The target is the ATP synthase epsilon chain from Alphaproteobacteria: MLKEMSDHHLSLQLVSPNQDFFEGIIDMVVLPGEDGDFSVLPEHAPIITYLRPGKITIIEEKNKEHIYFVGSGFVKVEKNNCQVLVDYIKKSSDFNIEISRQELSKLLTEIEKESDQTQLKSLLEKKEILEEEVSFLESMK

The starting binder is a nanobody (VHH): QVQLVESGGGLVQAEGSLRLSCLVSGDVDSLNNMGWYRQAPGKQREFVARIFMEVFIKYADSVRGRFTISKDNSKKTLYLQMGSLQPEDTAVYYCRLFYGRVYWGQGTQVTVSS

Backbone model:
């Protein structure tokens, strides 16, 4: 059966500066919104919002899943069209969880030692991203 | 039914300029994911330039600084301004639109002579 474009199908375009990652018809995408993960399905209300670094889950027909880690970006949803632009897109195979855990541990030590408020804010932002990365990798085990 | 029609190709001398156009027809209300690709004889189709979500423009390294992609939403037309053309730019140039699925034009020939 050929998949028809209709008002109950969602079109997704997932793009980063280095490469186009996904273009196609999907059943649902779960996105890392600033206020928490949210799902976009066909006939979702229009929205434009920022995305935090985190996991993206793309569900195609027959429950075929694609799971990636994305950097910061934004999403625009309109008329069953979901357009996502993010800083980078990586697969779980692009990481080594032990290295990521080691980097997080090192960063936590740096945070404990840092007294400059500007530097501390930068380190805390990196910590948040790295915690999301480790969480993503642990969920893929 | 969605169609893409390229025009503006032709024969031009090295260091010359051309402007390609791609007219989008049919039930399309967004030109937010479009690009140009090219295919030289005996080679694979290659990326040239892309515009995405009004704000993201990307060029292949080989054309950066010489080519400019743009669009006119009211005319449903994508453009490629090509300057400082070289013989290596000789190819069939294709317009690409993603709107639910991928659409390609028939292509327009660009030939750059020495």
């Amino acid at each position: 059966m050929l998949k028809e474009m209709s008002d109950h199908h969602l079109s997704l375009q997932l793009v980063s500066p280095n490469q186009d990652f996904f273009e196609g018809i999907i059943d649902m995408v779960v996105l890392p919104g600033e206020d928490g993960d949210f799902s976009v399905l066909p006939e979702h209300a229009p929205i434009i919002t920022y995305l935090r670094p985190g996991k993206i889950t793309i569900i195609e027909e027959k429950n075929k899943e694609h799971i990636y880690f994305v950097g910061s970006g934004f999403v625009k949803v309109e008329k069953n069209n979901c357009q996502v632009l993010v800083d980078y897109i990586k697969k779980s195979s692009d990481f080594n969880i032990e290295i990521s855990r080691q980097e997080l541990s090192k960063l936590l030590t740096e945070i404990e030692k840092e007294s400059d408020q500007t530097q501390l804010k930068s380190l805390l932002e990196k910590k948040e991203i790295l915690e999301e990365e480790v969480s993503f990798l642990e969920s893929m085990k | 039914q969605v169609q893409l029609v390229e025009s503006g190709g032709g024969l031009v001398q090295a260091e010359g300029s051309l402007r390609l156009s791609c007219l989008v027809s049919g039930d399309v209300d967004s030109l937010n994911n479009m690009g140009w690709y090219r295919q030289a004889p005996g080679k694979q189709r290659e990326f040239v330039a892309r515009i995405f979500m009004e704000v993201f423009i990307k060029y292949a390294d080989s054309v950066r600084g010489r080519f400019t992609i743009s669009k006119d939403n009211s005319k449903k037309t994508l453009y490629l301004q090509m300057g400082s053309l070289q013989p290596e730019d000789t190819a069939v140039y294709y317009c690409r639109l993603f709107y639910g699925r991928v659409y390609w034009g028939q292509g327009t020939q660009v030939t750059v002579s020495s």

The site lies mainly on the target's strands, where hydrophobic Val15, Phe74 and Leu85 sit among polar Ser11, Gln13 and Gln83 and acidic Asp20 and Glu23. A helix and loops carrying Pro17, Asn18 and Lys79 border it. Residues are numbered sequentially along each chain, without an antibody numbering scheme.

All structures and changes in binding described here are predictions, not measurements. Each step mutates the reference, meaning the best binder so far, and is compared with it.

## Step 1: positions 50 and 100

What do p.Arg50Leu in CDR2 and p.Gly100Asn in CDR3 do to the starting binder?

Result: A large predicted loss, with no reliable binding pose. Arg50 forms salt bridges with target Asp20 and Glu23, which leucine cannot make, whereas Gly100 only grazes the target. Losing the charge is the likelier cause, though neither mutation is tested alone.

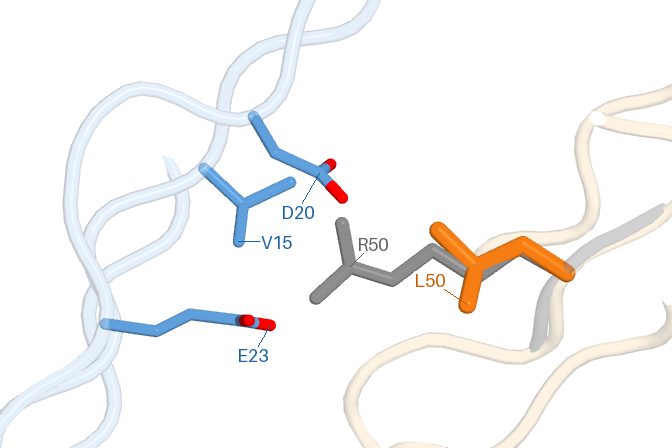
p.Arg50Leu, overlaid on the reference pose near target Val15, Asp20 and Glu23, with the old side chain gray, the new one orange and target residues blue. Dashes in these pictures mark polar contacts in a single prediction; a bond that most other predictions lack is treated as absent in the text.

## Step 2: positions 52 and 56

How does CDR2 respond to p.Phe52Pro with p.Phe56His?

Result: The pair is predicted to be strongly deleterious, and the complex becomes uncertain. Both phenylalanines rest on target Val15 and Leu85, with Phe52 also against target Gln13 and Gln83. Proline constrains the backbone and histidine is more polar, so either could disturb this hydrophobic packing.

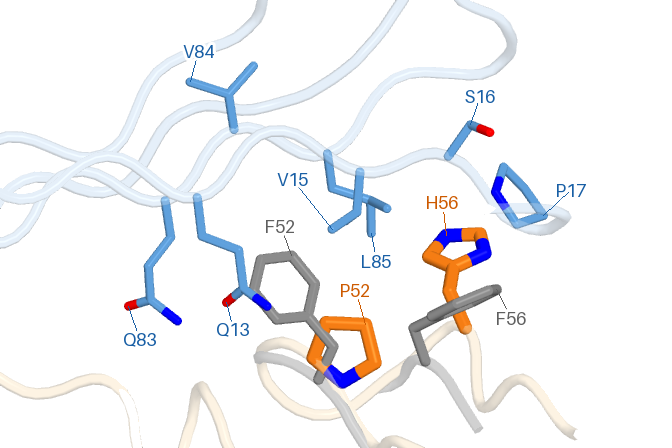
p.Phe52Pro and p.Phe56His beside target Gln13, Val15, Pro17 and Leu85.

## Step 3: positions 29 and 99

What follows from p.Asp29Lys in CDR1 and p.Tyr99Gly in CDR3?

Result: The predicted loss is large, and no dependable pose emerges. Asp29 pairs with target Lys79, so lysine plausibly turns attraction into repulsion. Tyr99 hardly reaches target Met5, but glycine there could also loosen the loop.

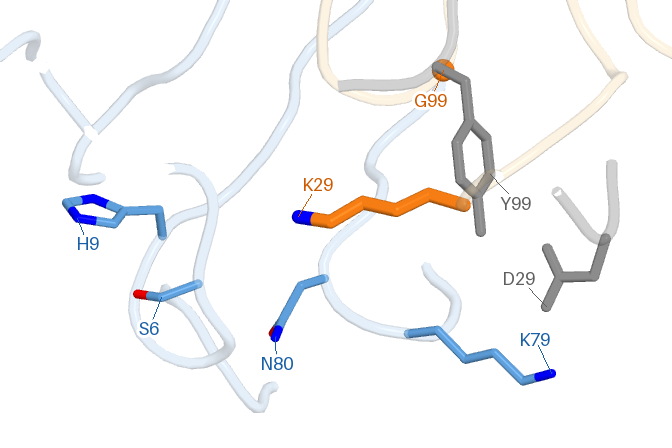
p.Asp29Lys and p.Tyr99Gly, overlaid on the reference pose near target Ser6, His9, Lys79 and Asn80.

## Step 4: position 52

What does p.Phe52Lys do on its own?

Result: It is predicted to be highly deleterious, leaving the binder's placement unresolved. This lone mutation shows that position 52 matters. Lysine probably fails to replace the ring's flat packing surface and brings a charge against target Val15 and Leu85.

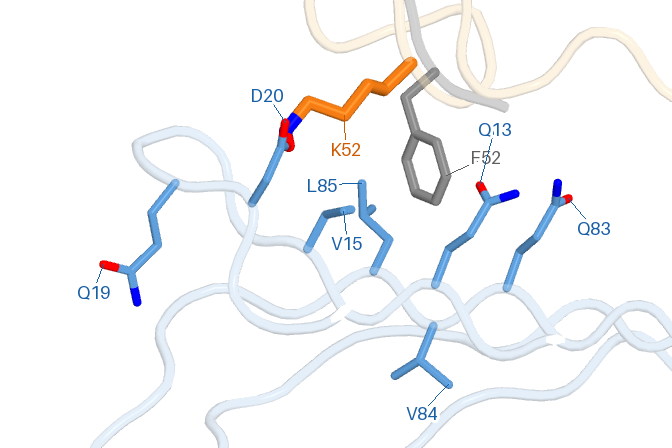
p.Phe52Lys among target Gln13, Val15, Gln83 and Leu85.

## Step 5: positions 56 and 100

How do p.Phe56Ser and p.Gly100His fare together?

Result: A predicted gain, and this design becomes the reference. Ser56 still touches target Leu85 but gives up target Val15 and Pro17. His100, where glycine offered almost nothing, packs against target Ser6, Asn80 and Asn81 and hydrogen-bonds to target Ser11 and the Lys79 backbone.

Elsewhere, binder Asn32 gains a hydrogen bond to target Gln83, while binder Arg50 loses its salt bridge to target Glu23. Histidine's polar ring seems well suited to this polar edge, but the two mutations share the credit.

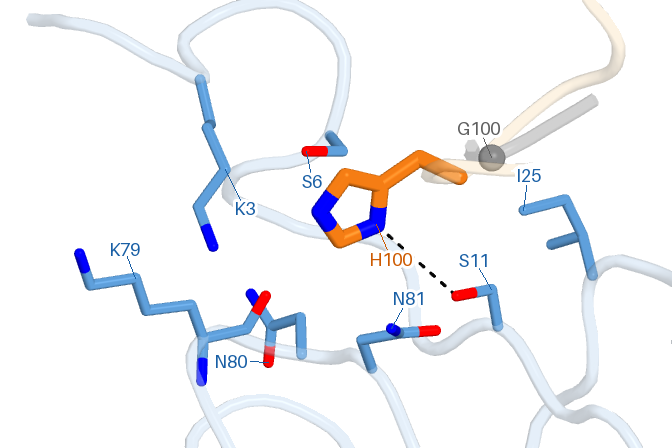
p.Gly100His beside target Ser6, Ser11, Lys79, Asn80 and Asn81.

## Step 6: position 58

What is the effect of p.Lys58Arg in CDR2?

Result: This mutation is predicted to be beneficial and is carried forward. Lys58 touches target Asn18 and hydrogen-bonds to its backbone. Arg58 trades that bond for a salt bridge with target Asp20 and packs along target Asn18 and Gln19. The charge is unchanged, so arginine's longer reach and broader tip probably explain the gain.

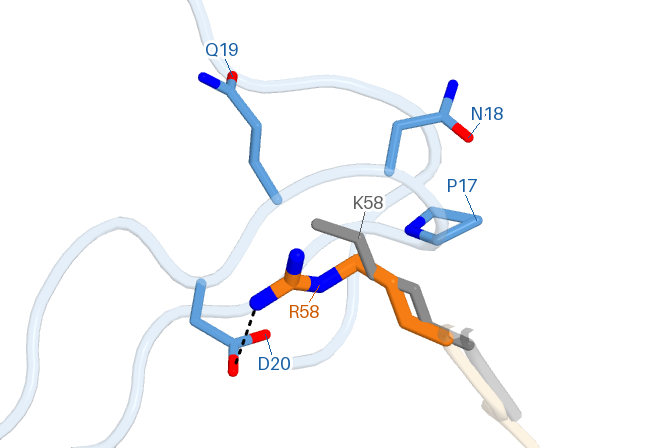
p.Lys58Arg near target Asn18, Gln19 and Asp20.

## Step 7: positions 52 and 56

What happens with p.Phe52Gly and p.Ser56Arg?

Result: A large predicted loss, without a trustworthy pose. Glycine removes the ring covering target Val15 and Leu85, while arginine puts bulk and charge where Ser56 meets target Leu85. Given step 4, losing Phe52 may be enough to explain it.

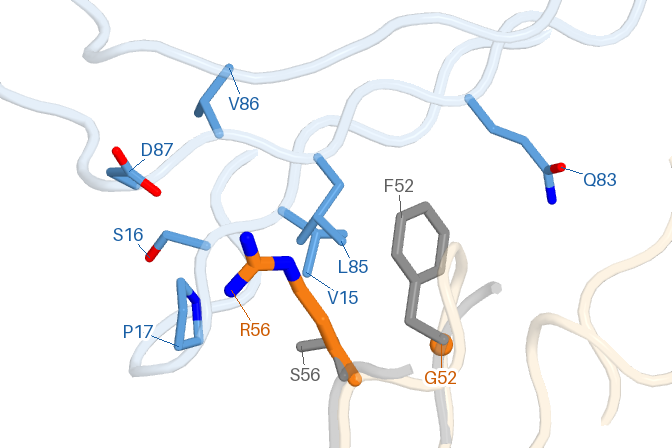
p.Phe52Gly and p.Ser56Arg, overlaid on the reference pose near target Val15, Pro17, Gln83 and Leu85.

## Step 8: positions 58 and 98

How does p.Arg58Phe combine with p.Phe98His in CDR3?

Result: The combination is predicted to be strongly deleterious, and the binder cannot be placed with confidence. Phenylalanine cannot keep Arg58's salt bridge to target Asp20. Histidine offers a smaller, more polar ring where Phe98 lies on target Ser11, Gln13 and Glu23. Either change could be responsible.

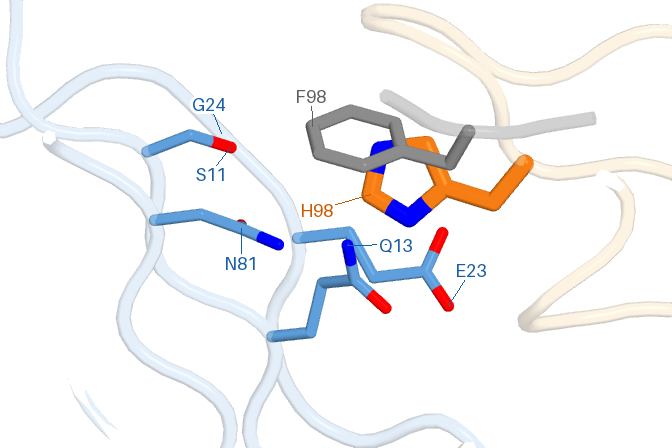
p.Phe98His near target Ser11, Gln13, Glu23 and Gly24.

## Step 9: positions 33, 58 and 102

What comes of p.Asn33Ser in CDR1, together with p.Arg58His and p.Val102His?

Result: The three bring a large predicted loss and an uncertain pose. Serine may be too short for Asn33's hydrogen bonds to target Gln13 and Glu23. Histidine, shorter than arginine and mostly neutral, is an unlikely substitute for Arg58 at target Asp20. Val102 only brushes target Glu23, and the separate effects remain unknown.

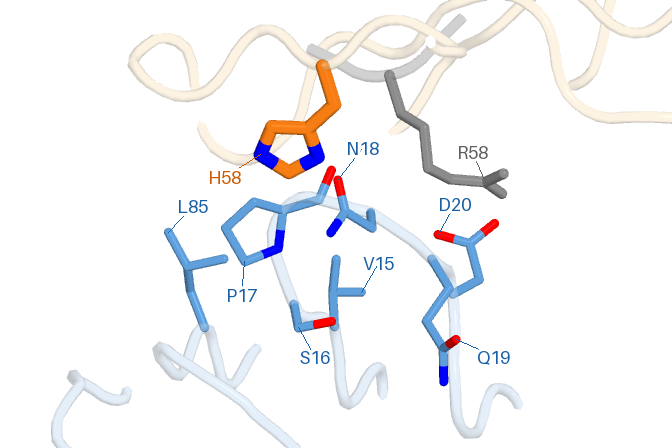
p.Arg58His near target Asn18, Gln19 and Asp20.

## Step 10: position 98

What does p.Phe98Lys do alone?

Result: A large loss is predicted. Lys98 still lies against target Gln13 and Glu23, but loses target Ser11 and forms no salt bridge with the nearby acid. Binder His100 also leaves target Asn81, although binder Tyr99 gains hydrogen bonds. These shifts hardly account for so large a loss, but the outcome suggests that a broad ring suits this surface better than a flexible, charged chain.

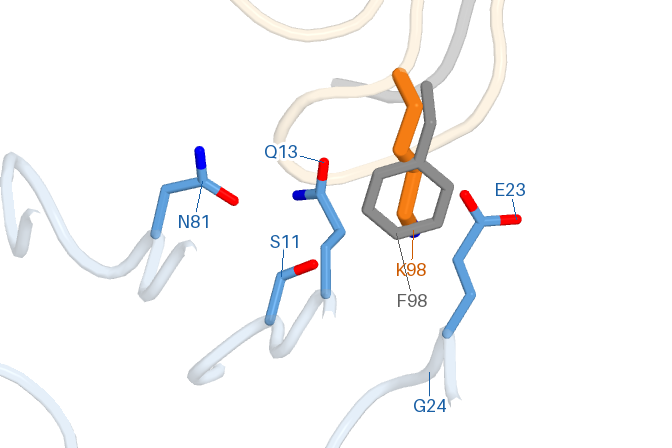
p.Phe98Lys beside target Ser11, Gln13 and Glu23.

## Step 11: positions 56 and 101

How does the reference take p.Ser56Phe with p.Arg101Gly in CDR3?

Result: The pair is predicted to be deleterious. Phe56 extends serine's contact with target Leu85 to target Val15, Ser16 and Pro17, and position 101 has no persistent contact before or after. The contacts do not explain the loss: more packing need not mean better predicted binding.

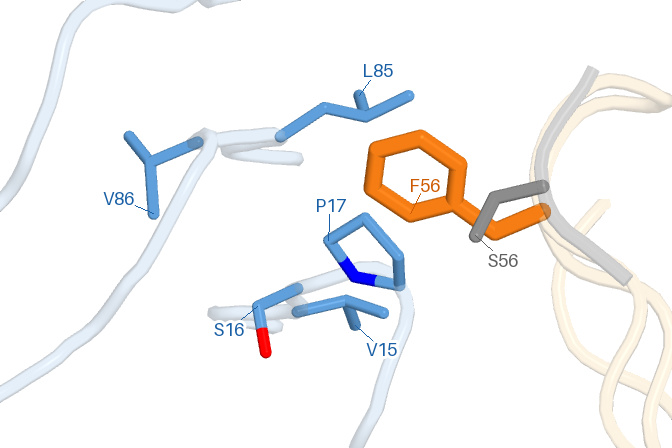
p.Ser56Phe against target Val15, Ser16, Pro17 and Leu85.

## Step 12: positions 53 and 101

What if p.Arg101Gly is paired with p.Met53Leu in CDR2?

Result: A predicted gain, so both mutations enter the reference. Leu53 keeps methionine's packing on target Phe74 and Gln83 but drops target Lys76, and Gly101 makes no lasting contact. The less flexible leucine may sit more readily on target Phe74, though the contacts show no clear cause. Since Gly101 is tolerated here, Phe56 is the likelier source of the loss in step 11.

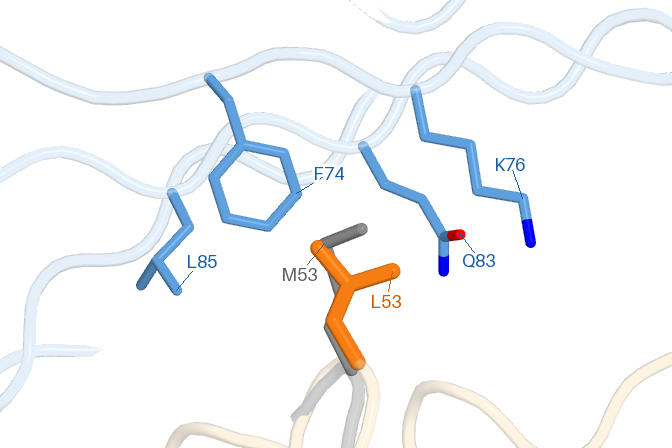
p.Met53Leu near target Phe74, Lys76 and Gln83.

## Step 13: positions 56 and 58

What do p.Ser56Phe and p.Arg58Lys, both starting residues, do now?

Result: They are predicted to be strongly deleterious. Phe56 again covers target Val15, Pro17 and Leu85, but Lys58 merely skims target Pro17, losing arginine's packing and its salt bridge to target Asp20. Binder Arg50 regains target Glu23 but loses a hydrogen bond to the target Ser16 backbone. Steps 6 and 11 suggest that both reversions contribute.

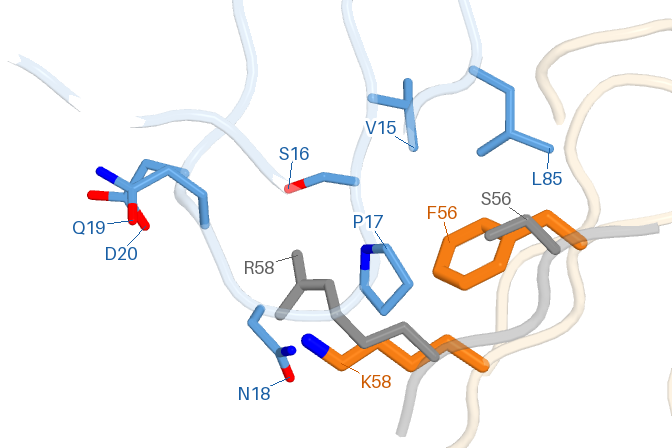
p.Ser56Phe and p.Arg58Lys near target Val15, Pro17, Asp20 and Leu85.

## Step 14: positions 29, 98 and 99

How do p.Asp29Ser, p.Phe98Tyr and p.Tyr99Asp act together?

Result: The set is predicted to be beneficial and becomes the reference. Tyr98 keeps the ring on target Gln13 and Glu23 and adds hydrogen bonds to target Ser11 and the Gly24 backbone. Ser29 gives up the salt bridge to target Lys79, yet stays against it and hydrogen-bonds to target Asn81. Asp99 bonds to target Asn81 too, where tyrosine had no stable contact.

Binder Ser30 also gains a hydrogen bond to target Gln83, while binder His100 loses contact with target Asn81 and the Lys79 backbone. The new polar network plausibly outweighs these losses, but no single mutation can be credited.

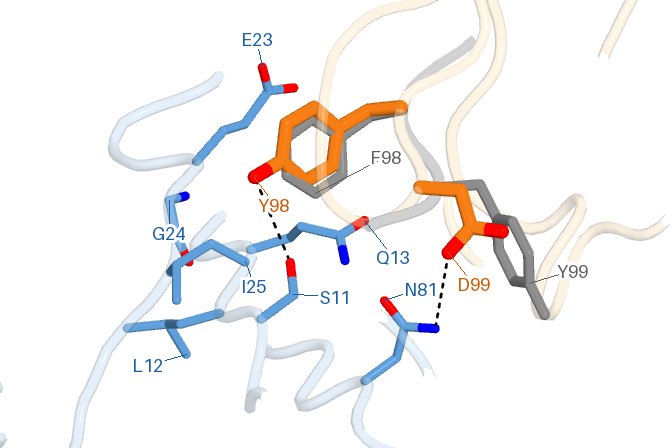
p.Phe98Tyr and p.Tyr99Asp near target Ser11, Gln13, Glu23, Gly24 and Asn81.

## Step 15: positions 27 and 32

How does CDR1 respond to p.Asp27Gly with p.Asn32Lys?

Result: A large predicted loss follows, with no credible pose. Asp27 scarcely meets target Lys3, whereas Asn32 hydrogen-bonds to target Gln83. Lysine may break that bond and place a like charge near target Lys76, although glycine could also unsettle the loop.

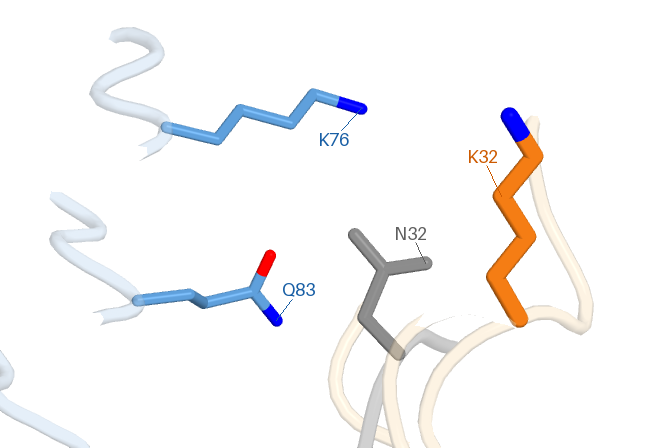
p.Asn32Lys near target Lys76 and Gln83.

## Step 16: positions 53, 56 and 98

What is the outcome of p.Leu53Ile, p.Ser56Phe and p.Tyr98His?

Result: Together they are predicted to be highly deleterious, and the pose is left in doubt. Histidine probably cannot reach Tyr98's hydrogen-bond partners, target Ser11 and Gly24. Isoleucine branches closer to the backbone and may fit target Phe74 less well than leucine. Phe56, beside target Leu85, again accompanies a loss, but the causes cannot be separated.

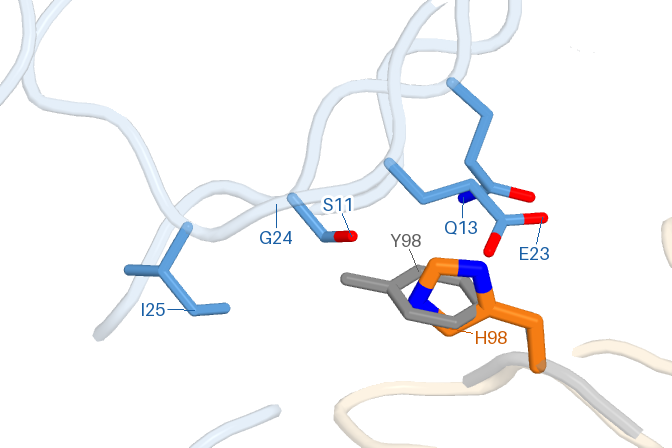
p.Tyr98His, overlaid on the reference pose near target Ser11, Gln13, Glu23 and Gly24.

## The resulting binder

The best design comes from step 14, with a confidently modelled interface and a large predicted gain over the start. It carries p.Asp29Ser, p.Met53Leu, p.Phe56Ser, p.Lys58Arg, p.Phe98Tyr, p.Tyr99Asp, p.Gly100His and p.Arg101Gly.

Its sequence is: QVQLVESGGGLVQAEGSLRLSCLVSGDVSSLNNMGWYRQAPGKQREFVARIFLEVSIRYADSVRGRFTISKDNSKKTLYLQMGSLQPEDTAVYYCRLYDHGVYWGQGTQVTVSS

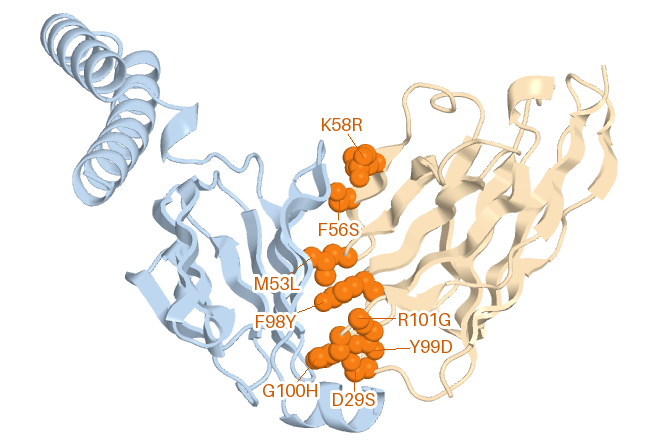
The whole final complex, with the target pale blue, the binder pale orange and side chains that differ from the start as orange spheres.

## What this target wants

The predictions favor large aromatic rings at two binder positions: Phe52 over target Val15 and Leu85, and Tyr98 or Phe98 over target Gln13 and Glu23. They also favor arginine at binder position 58, paired with target Asp20. Single mutations support these three positions most directly.

Evidence from combined mutations favors keeping Arg50 at target Asp20, with Leu53 on target Phe74 and a small Ser56 beside target Leu85. Around this core, the preferred binder residues are hydrogen bonders: Ser29 and Asp99 to target Asn81, Asn32 to target Gln83, Asn33 to target Gln13 and Glu23, and His100 along the target's loop backbone.

The predictions argue against lysine at binder positions 52 and 98, and against replacing Arg58. Less certainly, they disfavor removing Arg50's charge, histidine at 98, bulk at 56, and lysine at 29 or 32, near the target's own lysines.